Interviewer: The target is synaptosomal-associated protein 25 (SNAP-25): MAEDADMRNELEEMQRRADQLADESLESTRRMLQLVEESKDAGIRTLVMLDEQGEQLDRVEEGMNHINQDMKEAEKNLKDLGKCCGLFICPCNKVTNDARENEMDENLEQVSGIIGNLRHMALDMGNEIDTQNRQIDRIMEKADSNKTRIDEANQRATKMLGSG

The starting design is a 64-residue minibinder: MSRLEEIPEIFAEFEAELEAFHERFERLLEEGVGPDGPERLERHLDDLAEDLEDFFERLRRARS

Structure prediction before any mutation:
């Protein structure tokens, strides 16, 4: 004759395993979120580096444009990244039901959103690299043209001195 | 649900795929994003997006 205690023990063991599964799942979502956040930080640092390289290329190109005109320089103001300090009023009074499941769902939604952000960053990197490559080509063409003009001027000066 | 015991494996498999992506992503950025770099990043991210969809589908089935 089975006792209620035996069925209660089986139910308690099932509940214990379900709680363990929930804890493991929550910790997994925390590690996933950390991984995508680290990837996002690396992508942002790369985009900042590309922006700084573009500013250097802009200065080189400006210098090439001014070789025939030694005048006037433009002051360039820094535009920042646009810091947004939006503090979101925190929801409270949600101590009932499983807070682990709510955090897990939020973490997975953030992981999904960050993966979308990473895809956007890859497109931005490609566009910037293409822009900079075209800019480098223009700089190289201008440098070749300026060298040719300098060489021709030197040849004329050398001829004048040598003949008299 | 009869598939509840599969949930830890579903999470572990996607986490491993995300770890592999993270390593490839960082390595590619450290090598420098060359002419082919953005296309390779986009391919890795498309693969990860597929893995994410599979993860959600498997999770939904295991929970229902």
């Amino acid at each position: 004759m089975a006792e209620d205690a035996d069925m209660r023990n089986e139910l308690e063991e099932m509940q214990r395993r379900a709680d363990q599964l929930a804890d493991e799942s929550l910790e997994s979502t925390r590690r996933m979120l950390q991984l995508v956040e680290e990837s996002k930080d690396a992508g942002i640092r790369t985009l900042v580096m590309l922006d700084e390289q573009g500013e250097q290329l802009d200065r080189v190109e400006e210098g090439m444009n001014h070789i025939n005109q030694d005048m006037k320089e433009a002051e360039k103001n820094l535009k920042d990244l646009g810091k947004c300090c939006g503090l979101f009023i925190c929801p409270c009074n949600k101590v009932t039901n499983d807070a682990r499941e709510n955090e897990m769902d939020e973490n997975l939604e953030q992981v999904s959103g960050i993966i979308g952000n990473l895809r956007h960053m890859a497109l931005d990197m490609g566009n910037e690299i293409d822009t900079q490559n075209r800019q480098i080509d223009r700089i190289m063409e201008k440098a070749d043209s300026n060298k040719t003009r300098i060489d021709e001027a030197n040849q004329r000066a050398t001829k004048m001195l040598g003949s008299g | 649900m009869s598939r509840l015991e599969e949930i830890p494996e579903i999470f572990a498999e996607f986490e491993a795929e995300l770890e592999a992506f993270h390593e490839r992503f960082e390595r590619l950025l450290e090598e420098g994003v060359g002419p082919d770099g953005p296309e390779r990043l986009e391919r890795h991210l498309d693969d990860l997006a597929e893995d994410l969809e599979d993860f959600f589908e498997r999770l939904r089935r295991a929970r229902s």

Where does it sit?

Designer: Its two helices, joined by a loop, lie along the target's helices, covering nonpolar target residues such as M32, L35, I115 and L118, with charged R31 and R119 alongside. All structures and outcomes here are computed rather than measured.

Interviewer: Binder L45, in helix 2, rests against target L118 and R119. Does L45Y help or hurt?

Designer: It hurts predicted binding badly. Tyrosine adds target F88 and I115, but binder F25 loses target L118, so the larger ring may crowd the interface.

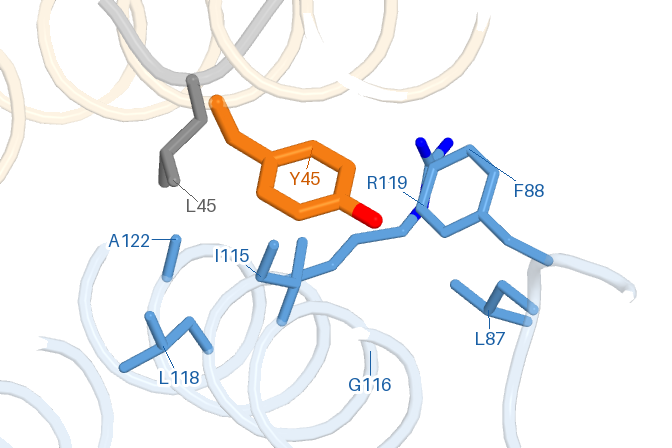
L45Y near target F88, I115, L118 and R119, with the old side chain gray, the new orange and the target blue. In every panel, a dashed line is a polar contact in that particular model; only those that persist from model to model count as bonds in the text.

Interviewer: Binder L18, in helix 1, touches target M32, L35 and V36. Is L18F a gain or a loss?

Designer: A large predicted loss. No reliable pose emerges, perhaps because the ring cannot fit where leucine does.

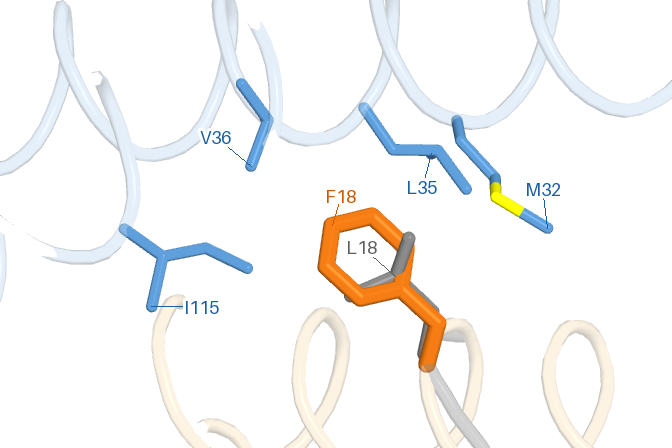
L18F beside target M32, L35 and V36.

Interviewer: Binder F11, in helix 1, covers target S25, S28, T29, M32 and M104. True or false: F11P costs binding.

Designer: True, predicted binding falls sharply, and the binder's placement becomes uncertain. Proline lacks a backbone hydrogen-bond donor and probably disrupts the helix.

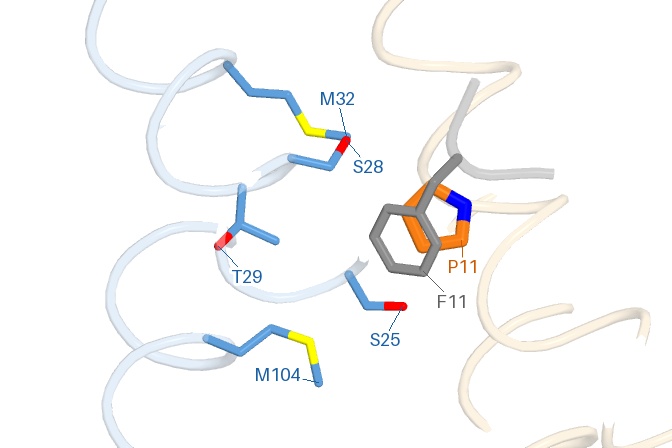
F11P beside target S25, S28, T29 and M32.

Interviewer: Binder F21 touches target L118, while binder R63 forms a salt bridge with target E101. Do F21W and R63Q improve affinity?

Designer: No, computed affinity drops steeply. Tryptophan keeps target L118, glutamine only grazes target P91, and binder F11, F25 and F55 lose some packing. Added bulk or the missing bridge could be responsible.

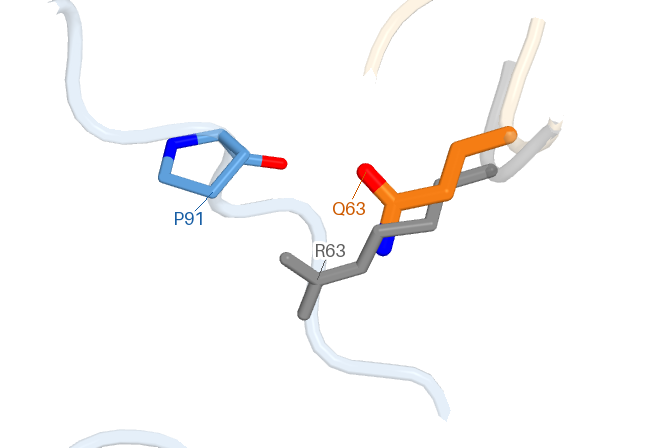
R63Q near target P91, with the old binder laid onto the new pose.

Interviewer: Return to binder L18, against target M32, L35 and V36. How would you classify L18D?

Designer: Strongly affinity-reducing in the prediction, with no dependable pose. Burying a charge there is probably costly. Since phenylalanine also fares badly, both shape and nonpolar character seem to matter.

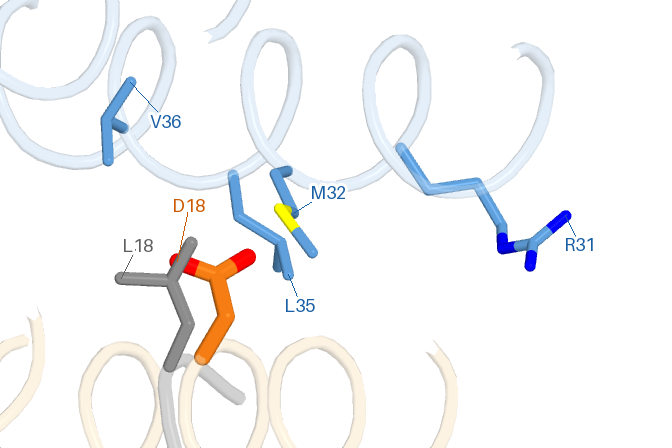
L18D laid onto the parent's pose, near target M32, L35 and V36.

Interviewer: Binder H22 touches target L35 and E38 and hydrogen-bonds to S39. Binder L29 meets target A42, T46 and M125. Do H22Q and L29R help or hurt?

Designer: They hurt modelled binding. Glutamine hydrogen-bonds to target E38 and arginine to target T46, but the new positive charge sits near target R45. Repulsion or lost packing may outweigh those bonds.

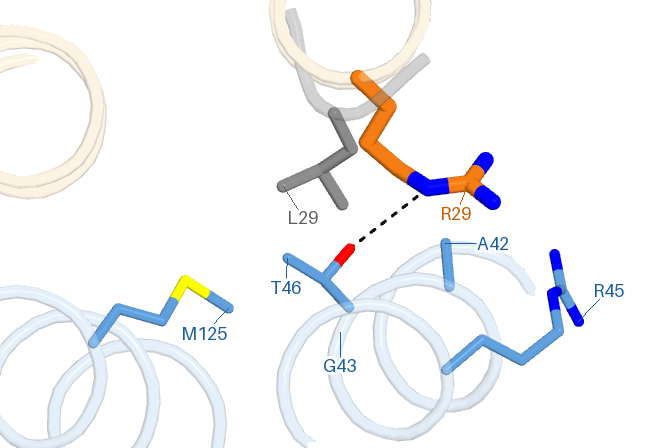
L29R among target A42, R45, T46 and M125.

Interviewer: Binder F25 lies against target S39, G43 and L118, and binder A49 against target R119. Gain or loss for F25I with A49V?

Designer: A heavy predicted loss, leaving no trustworthy pose. Removing the ring may leave a gap, and both new side chains branch near the backbone, which can suit helices less well. Neither swap is isolated.

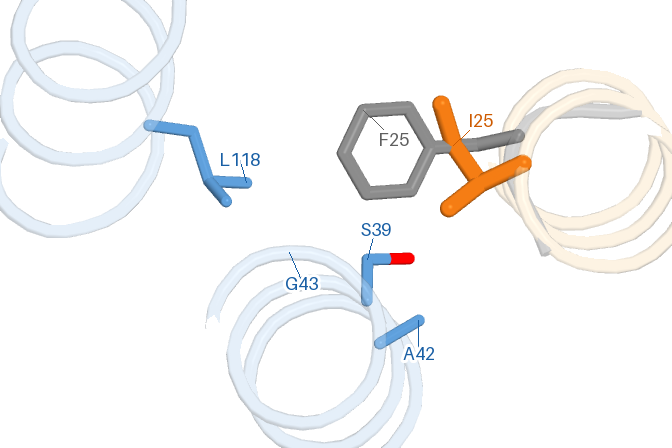
F25I near target S39, G43 and L118.

Interviewer: Binder V33, in the loop, touches target I129. True or false: V33R costs binding.

Designer: False; it gains predicted binding, and this variant becomes the parent, the design that further swaps build on. Arginine hydrogen-bonds to target Q53 and Q132. Its reach to these polar partners probably compensates for losing target I129 and for binder L18 leaving target L35.

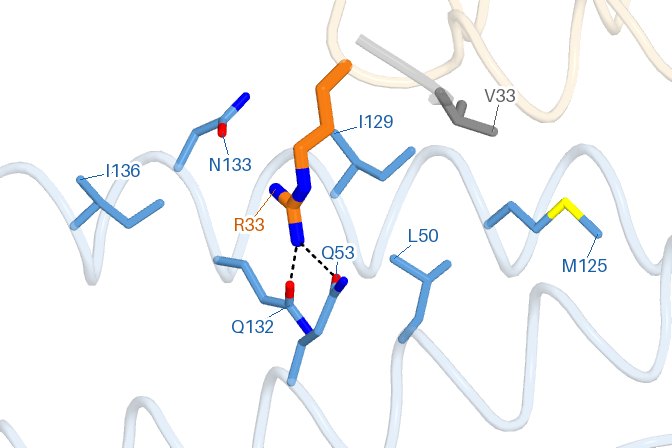
V33R with target Q53, I129 and Q132.

Interviewer: Binder L4 contacts target A18 and L21, and binder L52 contacts target S112 and I115. Do L4V and L52I improve affinity?

Designer: No, expected affinity falls far below the parent's. Isoleucine keeps its partners and adds target V111, but valine makes no lasting contact. The start of helix 1 may lose its hold, though either swap could contribute.

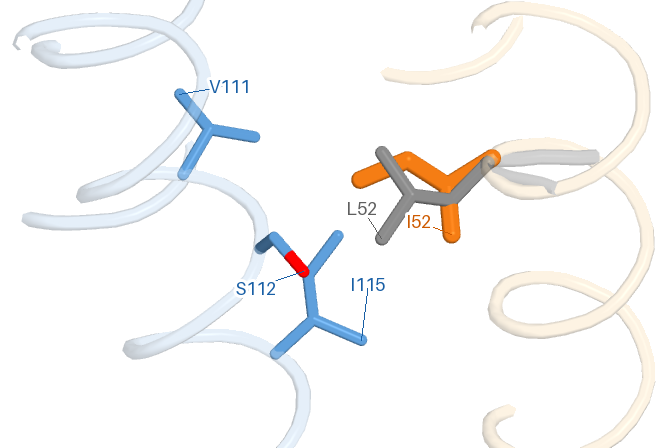
L52I beside target V111, S112 and I115.

Interviewer: Binder A12 grazes target S28, while binder F55 spans target M32 and L108. Classify A12L with F55Q.

Designer: Strongly affinity-reducing, as modelled, with no convincing placement. Losing a ring between nonpolar target residues is a plausible cause, but A12L may share the blame.

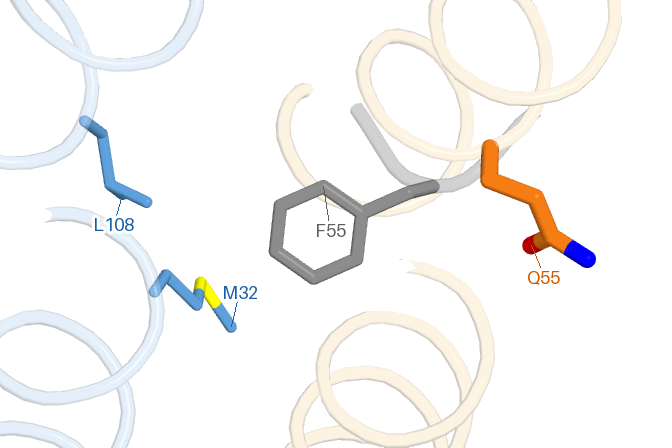
F55Q near target M32 and L108.

Interviewer: In helix 2, binder A49 touches target R119, and binder L52 touches target S112 and I115. Do A49E and L52N help or hurt?

Designer: They help predicted binding, and both join V33R in the parent. Glutamate forms a salt bridge with target R119, and asparagine hydrogen-bonds to target S112, each retaining the old contacts. Adding polar pairing while keeping packing probably explains the gain, though the credit cannot be divided.

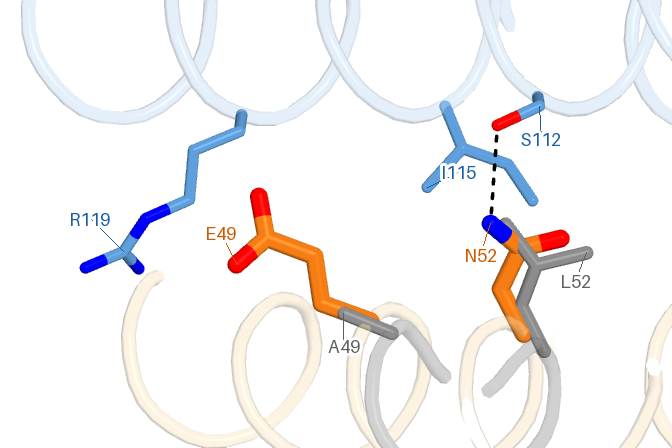
L52N and A49E with target S112, I115 and R119.

Interviewer: Binder A12 only brushes target S28. Is A12R a gain or a loss?

Designer: Neither one, by prediction, so the parent stays. Arginine merely skims target E24 and S28, suggesting a peripheral position.

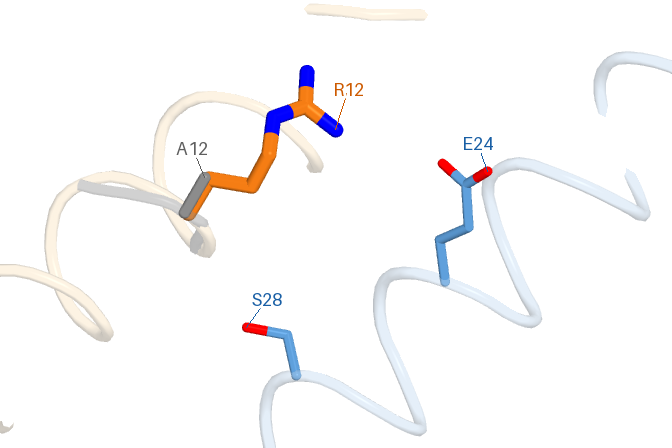
A12R near target E24 and S28.

Interviewer: Binder E42 bridges to target R119 and touches L123, while binder F55 meets target M32 and L108. True or false: E42W with F55V costs binding.

Designer: True, computed binding weakens. Tryptophan keeps target L123 without the salt bridge, and valine has no stable partner. Either loss could explain it.

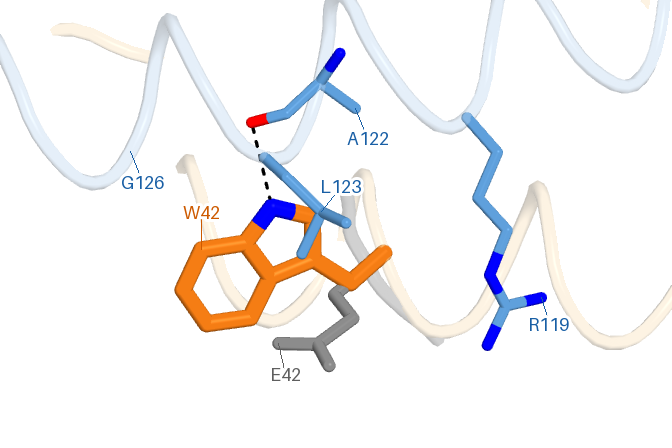
E42W beside target R119 and L123.

Interviewer: Binder F11 now covers target S25, S28, T29, M32 and L108, and binder E19 touches target L35. Do F11N and E19R improve affinity?

Designer: No, predicted affinity is about steady, and neither is kept. Asparagine retains target M32 and makes a backbone hydrogen bond with S28. Arginine retains target L35 but approaches the like-charged R31. The ring appears replaceable in this pairing, which points to a backbone problem for the earlier proline.

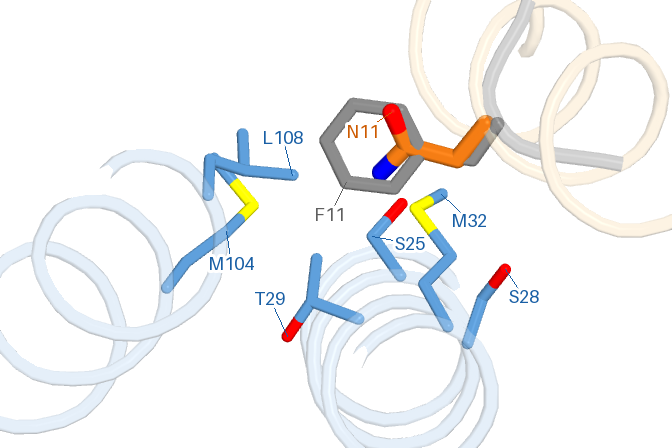
F11N near target S28, M32 and L108.

Interviewer: Binder E15 hydrogen-bonds to target S28 and bridges to R31, while binder F25 rests on target S39 and L118. Classify E15D with F25K.

Designer: Severely affinity-reducing in the prediction, and the pose is unresolved. Aspartate may be too short for those partners, while lysine may bury a charge where the ring sat.

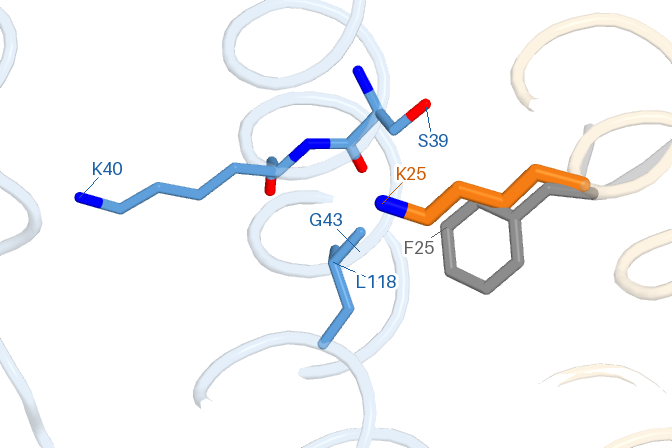
F25K laid onto the parent's pose, near target S39, K40, G43 and L118.

Interviewer: Binder R63, ending helix 2, now pairs with target D105. Does R63K help or hurt?

Designer: Neither, as computed, so arginine stays. Lysine only brushes target E101 and D105, suggesting this salt bridge contributes little.

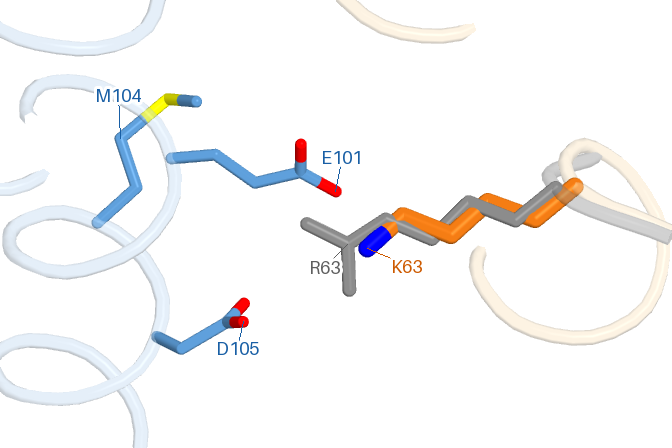
R63K near target E101 and D105.

Interviewer: Binder E50, in helix 2, has no consistent target contact. Gain or loss for E50R?

Designer: Neither is predicted, and the parent stands. Arginine also finds no partner, so the position probably faces solvent.

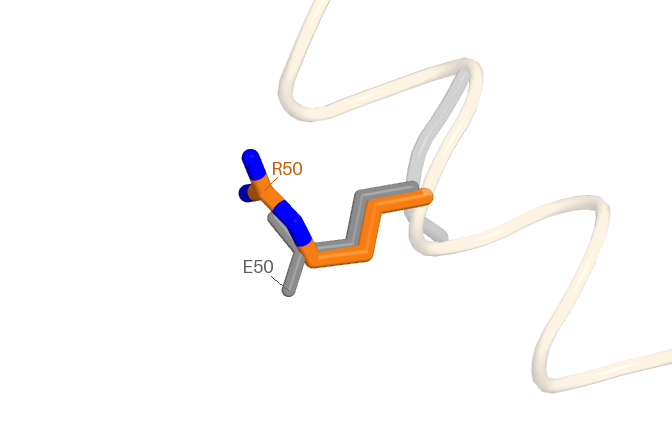
E50R, with no target residue close enough to draw.

Interviewer: Binder D46 forms a salt bridge with target R119. True or false: D46F costs binding.

Designer: False; modelled binding is roughly retained, though the swap is not adopted. Phenylalanine makes no sustained contact. Binder E42 and E49 also pair with target R119, which may make D46 dispensable.

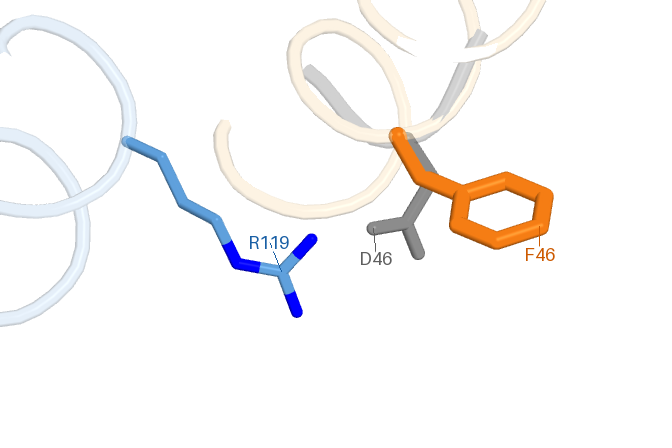
D46F near target R119.

Interviewer: Which design is best overall?

Designer: The one carrying V33R, A49E and L52N. It is predicted to bind far better than the start, with a confidently modelled interface: MSRLEEIPEIFAEFEAELEAFHERFERLLEEGRGPDGPERLERHLDDLEEDNEDFFERLRRARS

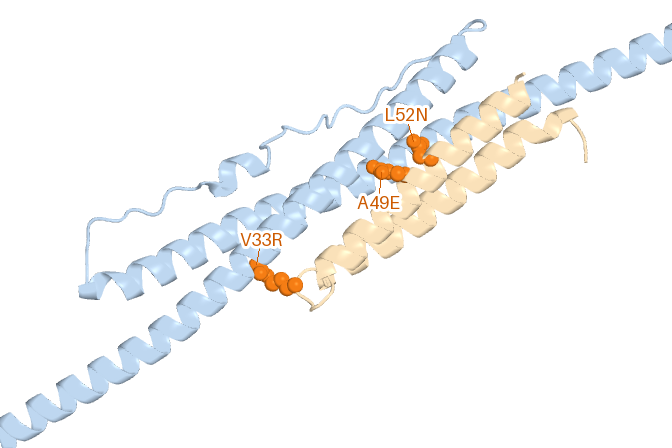
The final complex, target pale blue and binder pale orange, with V33R, A49E and L52N as orange spheres.

Interviewer: What does this target want from a binder?

Designer: The predictions favor a closely fitted nonpolar core, with leucine at binder positions 18 and 45. Paired swaps also suggest keeping binder L4, F25, L29 and F55. Around that core, the predictions favor matched polar groups: binder R33 reaching target Q53 and Q132, and binder E49 and N52 together engaging target R119 and S112. Binder positions 12, 46, 50 and 63 tolerate the single swaps tried. Avoid aromatic bulk at 18 or 45, charge within the core, and proline in helix 1.